Biochemist: The site on this Streptomycetaceae protein, carbon monoxide dehydrogenase subunit G, is mostly helical and sets charged and polar groups beside a nonpolar patch. A nanobody has to bury the greasy part while giving the polar part partners to replace water.

The target sequence is: MAITVVRSFRVATPAPTVASYLEDFSNTEQWDPGTVRCRRLDPGPLAVGARWENTSRFRGRQATLDYRLVTREPHRLVFHGVNRTVSATDDIAIRPHGDGSLVTYRATLTFKGLLRFAEPILRRSFEDLADAVQVRLRHVLDALPPAPPDPPS

The starting nanobody is: EVQLVESGGGVVQPGGSLRLSCAASGFIFSFFSMSWVRQAPGKGPEWVSWIKHNGGRIFYADSVKGRFTISRDNSKNTLYLQMNSLRPEDTALYYCARDYGSYPGRRTSYSSQGTLVTVSS

Co-folded model of the target and the binder:
Amino acid sequence: MAITVVRSFRVATPAPTVASYLEDFSNTEQWDPGTVRCRRLDPGPLAVGARWENTSRFRGRQATLDYRLVTREPHRLVFHGVNRTVSATDDIAIRPHGDGSLVTYRATLTFKGLLRFAEPILRRSFEDLADAVQVRLRHVLDALPPAPPDPPS
Amino acid sequence: EVQLVESGGGVVQPGGSLRLSCAASGFIFSFFSMSWVRQAPGKGPEWVSWIKHNGGRIFYADSVKGRFTISRDNSKNTLYLQMNSLRPEDTALYYCARDYGSYPGRRTSYSSQGTLVTVSS
Repeated sequence: MAITVVRSFRVATPAPTVASYLEDFSNTEQWDPGTVRCRRLDPGPLAVGARWENTSRFRGRQATLDYRLVTREPHRLVFHGVNRTVSATDDIAIRPHGDGSLVTYRATLTFKGLLRFAEPILRRSFEDLADAVQVRLRHVLDALPPAPPDPPS
Repeated sequence: EVQLVESGGGVVQPGGSLRLSCAASGFIFSFFSMSWVRQAPGKGPEWVSWIKHNGGRIFYADSVKGRFTISRDNSKNTLYLQMNSLRPEDTALYYCARDYGSYPGRRTSYSSQGTLVTVSS
């Protein structure tokens, strides 16, 4: 059983700058009120297969997931996180819109075992978190300075 | 309108101390990590210190570790830099800046005049 929430919002910041910020999942410590710590695990530049250990607090409990960047495209980032009881997918679309961007954030939590019976209660809490994330993420993204130049390949 | 206003600079002898303040307005201060940056005469900007939006992580440039202490009071929208054991090479115009991300990074922005610190005999 899965809970999916979707939020769409506009930001004044151009899409390449937004994508450059969001592809570093460590930045969830900045914009996701539920994230306690999000630490990069592997060395080197950000690419598909990059990994983070994400520790989050939800309904007063902490959970740690092993996250990976699974899709990295100019207009889309997809992250997938897993532990023994939960899997999570964060699917972020970032499209040009005027001088800024339209961000669409689709977050899916899939619960295993007995947790599936608590889904209606967990849905309300997940919707509330998504509202808080949208507020904070929009403010952070709106304030981003221009992206630094790409390093030479 | 975003405003960052620094104060507390001045002239001090080597070995002295100063406390800088940065008053923030026009944005939600508690959402942003903050940095101190300095610029000595004839040189480019040098990053000095960084503090996470909630105060939970702090970094310093090697040149100031052990002598400078960054702090913030989110209830007062104020960032601080306590500078001890000052040296002539600490002479610079000091700015506070909004910083982005969970660690000190290359992505900072500021719109401020700074406060001048002069360390001389």

How should I read the comparisons?

Structural biologist: Every structure and every effect on binding here is computed, not measured. Each mutant in this ranked series is made from the running best and compared with it. Numbering is sequential along each chain and follows no antibody scheme.

Biochemist: What does K52G do, in the nanobody's CDR2?

Structural biologist: Computed binding goes down. Lys52 lies against the target's Glu29 and forms a salt bridge with it. Glycine offers neither charge nor reach, which probably explains the loss, although the mutant has no reliable pose to inspect.

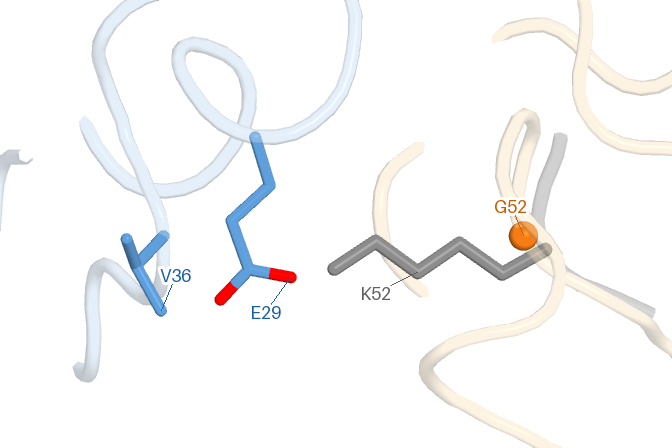
K52G is shown near target Glu29 and Val36, with the old side chain gray, the new one orange and target residues blue. Throughout, dashed lines are the polar contacts of just the one model drawn; only those that persist from model to model count as bonds in the text.

Biochemist: What about S30T, R57G and D99A, one in each CDR?

Structural biologist: Together they are predicted to be deleterious. Ser30 and Asp99 only graze target Arg136 and Gln30, respectively, whereas Arg57 forms another salt bridge to target Glu29, despite the target's positive Arg37 nearby. Losing that bridge is a plausible cause, but the substitutions come together and the new pose is uncertain.

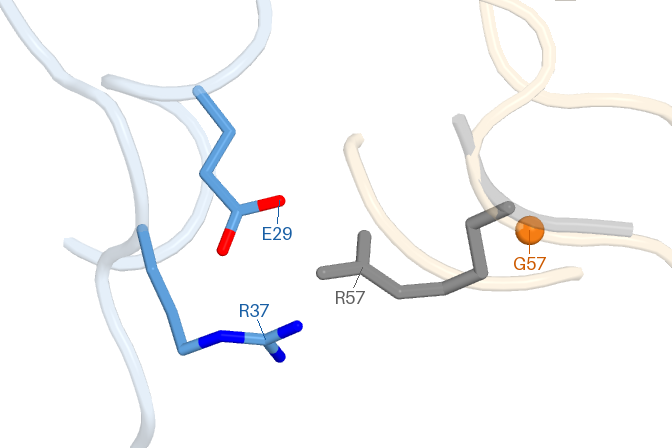
R57G is shown with target Glu29 and Arg37.

Biochemist: How does F32Q in CDR1 fare with Y100N in CDR3?

Structural biologist: The modelled interaction gets much weaker. Phe32 rests on target Val140 and Ala143, while Tyr100 covers target Ala143, Leu144 and Pro145 and hydrogen-bonds to the Ala143 backbone. Polar amides probably cover this greasy patch poorly, and no dependable pose emerges.

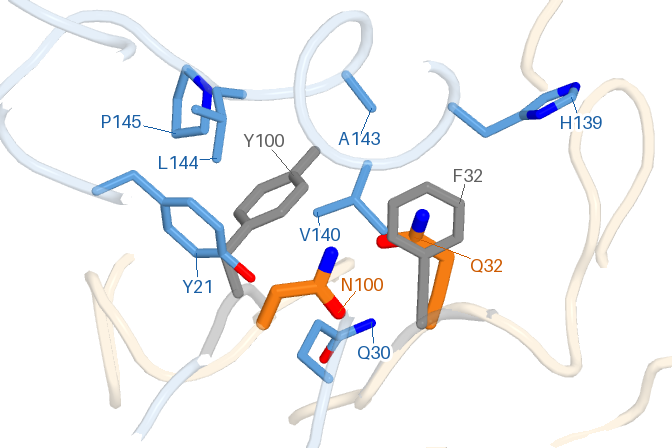
Y100N and F32Q are overlaid on the earlier pose near target Val140, Ala143, Leu144 and Pro145.

Biochemist: And R98W with Y103W, both in CDR3?

Structural biologist: That mutant comes out far behind in the prediction and cannot be placed with confidence. Arg98 only brushes target Ala143, as Tyr103 does target Ser26 and Glu29, so lost contacts explain little. The bulky indoles might disturb the loop's shape.

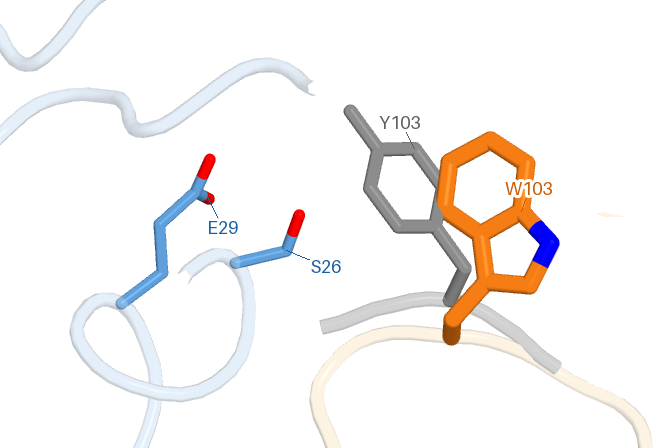
Y103W is overlaid on the earlier pose beside target Ser26 and Glu29.

Biochemist: What happens with S33F and Y100R?

Structural biologist: Computed binding drops sharply, leaving the pose unresolved. Phenylalanine cannot make the hydrogen bond from Ser33, in CDR1, to target Gln30, and arginine brings a charge where Tyr100 meets nonpolar target residues. Either could be responsible.

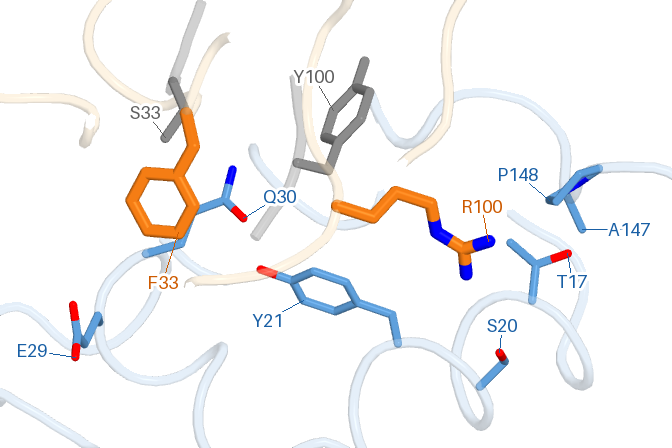
Y100R and S33F are shown with target residues including Tyr21, Glu29 and Gln30.

Biochemist: What does F32W do alone?

Structural biologist: It is predicted to diminish binding greatly. Tryptophan is aromatic too, so the space Phe32 fills against target Val140 and Ala143 may be too tight for a larger ring system. Without a trustworthy mutant pose, that remains an inference.

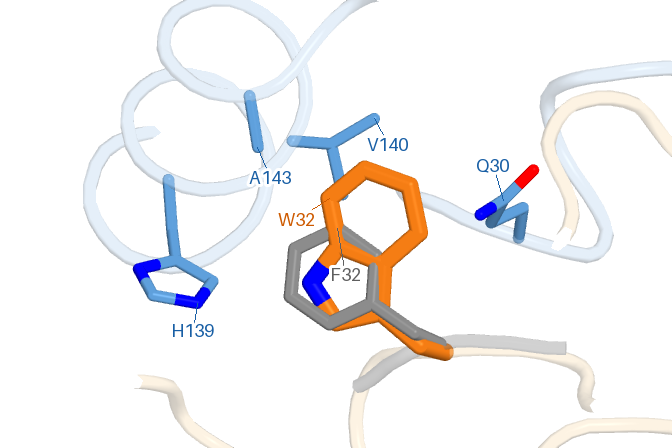
F32W is shown with target Gln30, His139, Val140 and Ala143.

Biochemist: And next door, F31L?

Structural biologist: The modelled interaction gets weaker, with no clear pose. Phe31 lies against target Arg136 and His139, and its backbone hydrogen-bonds to target Gln30. Leucine remains hydrophobic, but a flat ring probably suits the planar groups of arginine and histidine better.

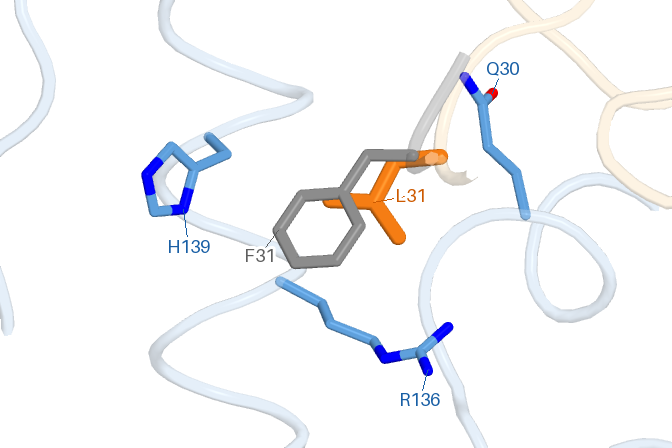
F31L is shown with target Gln30, Arg136 and His139.

Biochemist: How about F31E at the same position?

Structural biologist: That is predicted to be strongly deleterious. Glutamate could in principle pair with target Arg136, yet no convincing arrangement appears. A charge that is costly to strip of water seems a poor exchange for the ring's contact with Arg136 and His139. The starting design is still the running best.

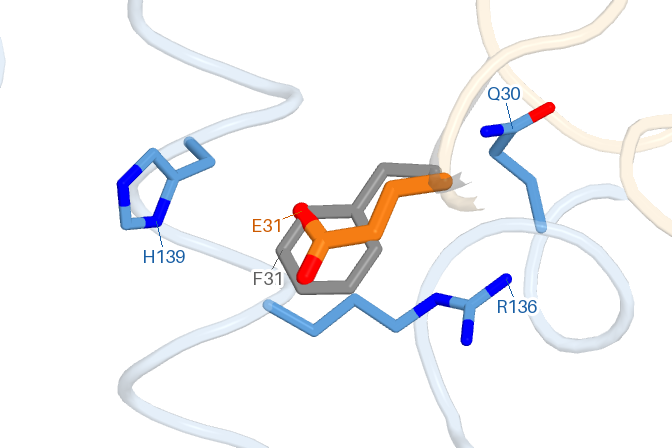
F31E is overlaid on the earlier pose near target Gln30, Arg136 and His139.

Biochemist: What comes of Y103F, T108S and S109T in CDR3?

Structural biologist: This mutant comes out ahead in the prediction and becomes the running best. The local contacts do not explain why: positions 103 and 108 give up marginal contacts, and Thr109 only skims target Ala143 and Pro145, where Ser109 sits against Pro145. Elsewhere, nanobody His53 settles against target Gln30, and the backbone of nanobody Tyr100 gains a hydrogen bond to target Tyr21. The benefit may be indirect, and no single substitution can claim it.

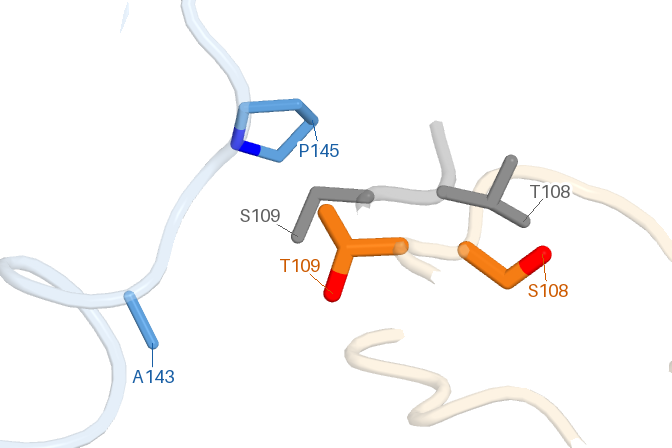
S109T and T108S are shown with target Ala143 and Pro145.

Biochemist: What does R107Y do in that loop?

Structural biologist: Computed binding goes up, and the substitution is carried forward. Arg107 hydrogen-bonds to target Ser20 in the starting design, but in the running best it merely brushes target Pro149. Tyrosine lies against target Tyr21 and Pro148, whose rings probably suit an aromatic partner better than a flexible cation.

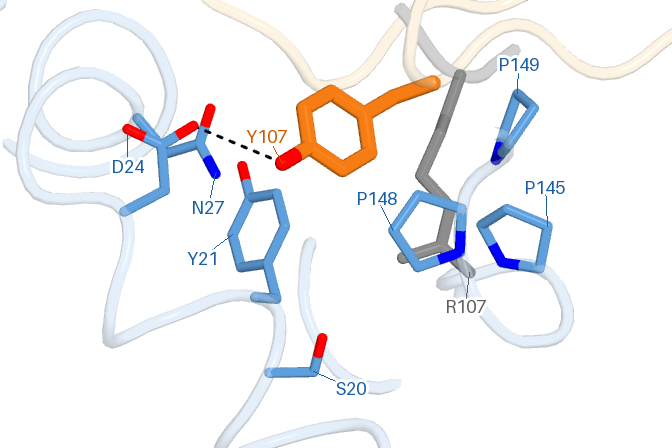
R107Y is shown with target residues including Ser20, Tyr21, Pro148 and Pro149.

Biochemist: And the combination F31N, R57D and Y107F?

Structural biologist: It falls far behind in the prediction, with no settled pose. Asparagine removes the Phe31 ring from target Val135, Arg136 and His139. Aspartate replaces the Arg57 salt bridge with a charge that could repel target Glu29. Phenylalanine keeps a ring at 107, but the cost of losing that hydroxyl cannot be separated from the rest.

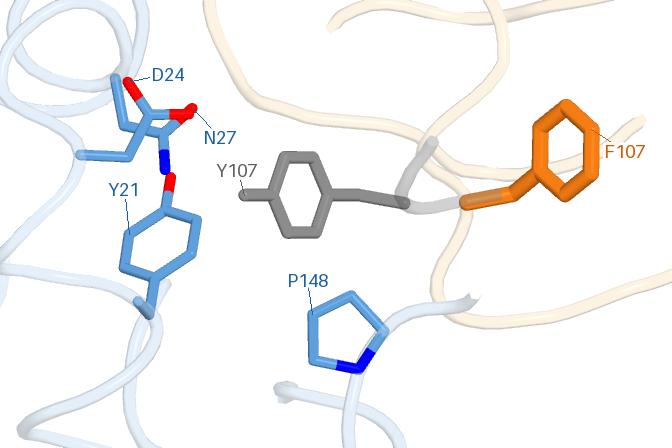
Y107F is overlaid on the earlier pose near target Tyr21, Asp24, Asn27 and Pro148.

Biochemist: How does Y100V fare?

Structural biologist: It is predicted to boost binding, and joins the running best. Tyr100 touches target Tyr21, Ala143, Leu144 and Pro145. Valine gives up the hydrogen bond to the Ala143 backbone, keeps its own backbone bond to Tyr21, and nestles against target Val140 and Leu144. A compact hydrophobe seems to fit this patch better. The earlier asparagine and arginine are polar, which is consistent, though neither appears alone.

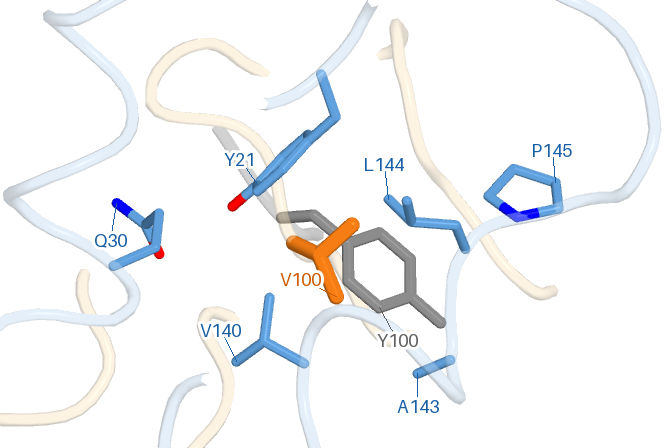
Y100V is shown with target residues including Tyr21, Val140, Ala143 and Leu144.

Biochemist: What about S33R, R106K and Y107R?

Structural biologist: The modelled interaction gets weaker, so the running best stands. Arg33 touches target Gln30 without serine's hydrogen bond. Arg107 only grazes target Pro145, whereas Tyr107 covers target Tyr21, Leu144 and Pro145. The pose also shifts, and nanobody His53 loses its hold on the target's Glu29 backbone and Gln30. New contacts, including those of the previously unengaged position 106 with target Ala147 and Pro148, apparently do not compensate.

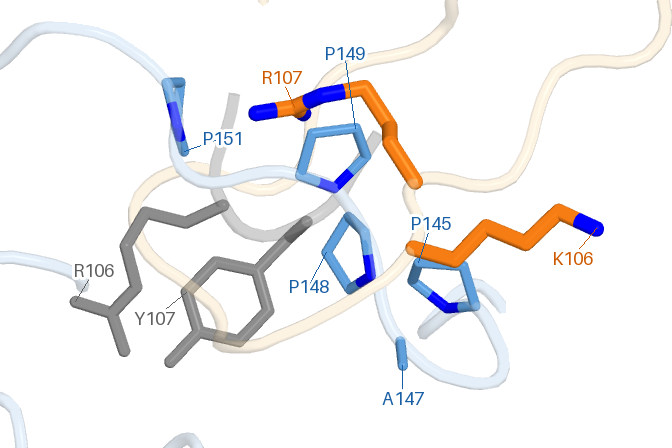
R106K and Y107R are shown near target Pro145, Ala147 and Pro148, with the old binder overlaid on the new pose.

Biochemist: What do S108T and T109S do?

Structural biologist: The pair is predicted to be beneficial and is kept, restoring both starting residues. Position 108 skims target Pro145 either way, and Ser109 lightly touches target Ala143 and Pro145, where Thr109 now has no stable contact. Such faint differences do not explain the gain.

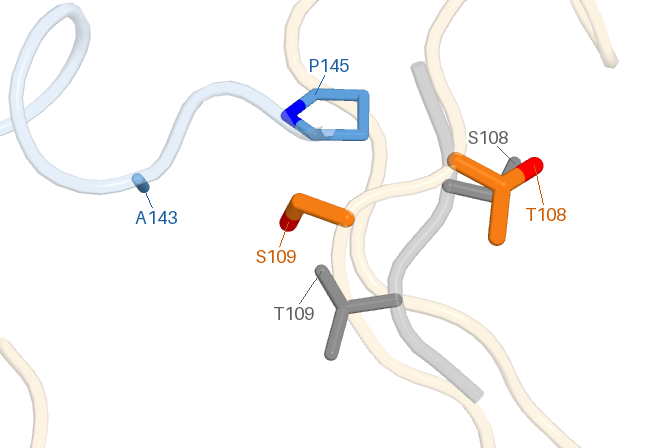
S108T and T109S are shown with target Ala143 and Pro145.

Biochemist: How do I28F, F32L and R98Y compare?

Structural biologist: Computed binding goes down a long way. In CDR1, Phe28 meets target His139 just as isoleucine does, but Leu32 retains only Ala143 of the target's His139, Val140 and Ala143. Tyr98 makes fuller contact with Ala143 than arginine does. Despite some gains elsewhere, nanobody Lys52 loses a hydrogen bond to the backbone of target Val36. Thinner coverage at 32 may contribute, but it is not isolated.

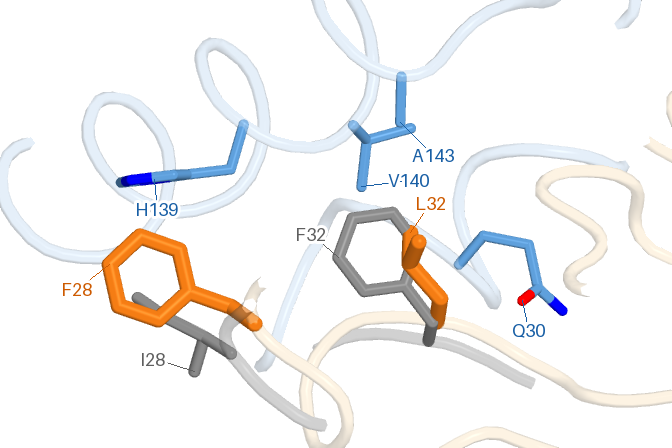
F32L and I28F are shown with target Gln30, His139, Val140 and Ala143.

Biochemist: And I28Y with F31E?

Structural biologist: They are predicted to diminish binding severely, and the pose is indeterminate. Ile28 and Phe31 both lean on target His139, and Phe31 also covers target Val135 and Arg136. F31E alone carries a large predicted penalty in the starting design, so it may suffice here, leaving the effect of Tyr28 unknown.

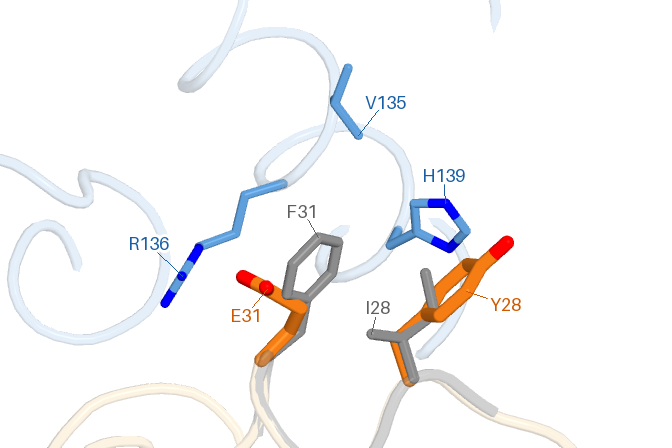
F31E and I28Y are overlaid on the earlier pose near target Val135, Arg136 and His139.

Biochemist: What happens with F32L, D99M and S102P?

Structural biologist: The modelled interaction becomes far weaker. Here Leu32 keeps the same target partners as phenylalanine, and Met99 reaches target Tyr21, Gln30 and Val140, where aspartate hardly meets Gln30. Pro102, however, loses serine's contact with target Ser26 and its backbone hydrogen bond to target Asn27. Proline lacks a backbone NH and constrains the loop, making it a reasonable suspect, though the other substitutions are not cleared.

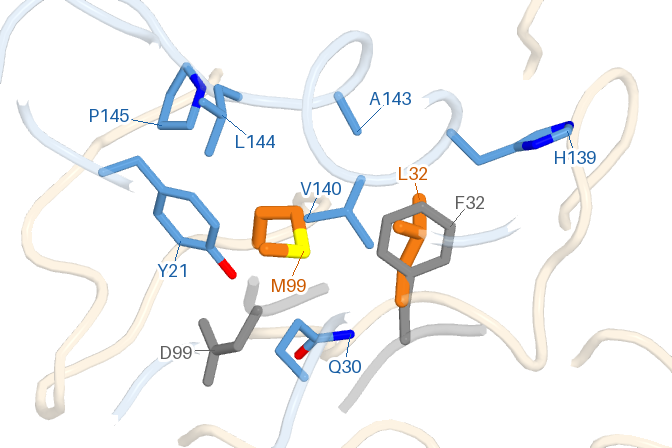
F32L and D99M are shown with target residues including Tyr21, Gln30, His139 and Val140.

Biochemist: Which design ranks highest overall?

Structural biologist: The one carrying Y100V, Y103F and R107Y. It comes out far ahead of the start in the prediction, with a confidently modelled interface.

Its sequence is: EVQLVESGGGVVQPGGSLRLSCAASGFIFSFFSMSWVRQAPGKGPEWVSWIKHNGGRIFYADSVKGRFTISRDNSKNTLYLQMNSLRPEDTALYYCARDVGSFPGRYTSYSSQGTLVTVSS

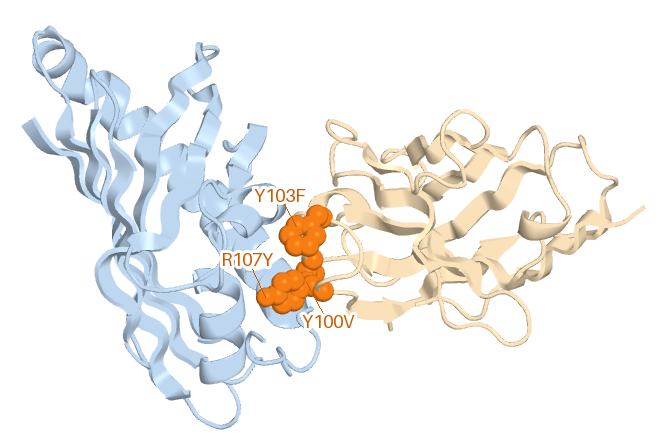
The whole final complex is shown with the target pale blue, the binder pale orange and side chains differing from the start as orange spheres.

Biochemist: So what does this target want from a binder?

Structural biologist: On the nonpolar side, the predictions favor hydrophobic side chains of well-matched size. The nanobody's Ile28, Phe31 and Phe32 cover the target helix from Val135 to Ala143. A compact Val100 fits against target Tyr21, Val140 and Leu144, and an aromatic Tyr107 meets target Tyr21 and Pro145.

On the polar side, they favor positive Lys52 and Arg57 around target Glu29, and a small hydrogen-bonding Ser33 at target Gln30. Nanobody His53 bonds to the target's Glu29 backbone and Arg136, while the backbones of nanobody Val100 and Ser102 bond to target Tyr21 and Asn27.

They disfavor glycine at nanobody position 52, leucine or especially glutamate at 31, and tryptophan at 32. Less certainly, because the evidence comes from combined substitutions, they argue against polar amides at 32 and 100, bulk at 33, losing the positive charge at 57, and proline at 102. Added contacts alone are a poor guide, since several mutants gain some while computed binding goes down.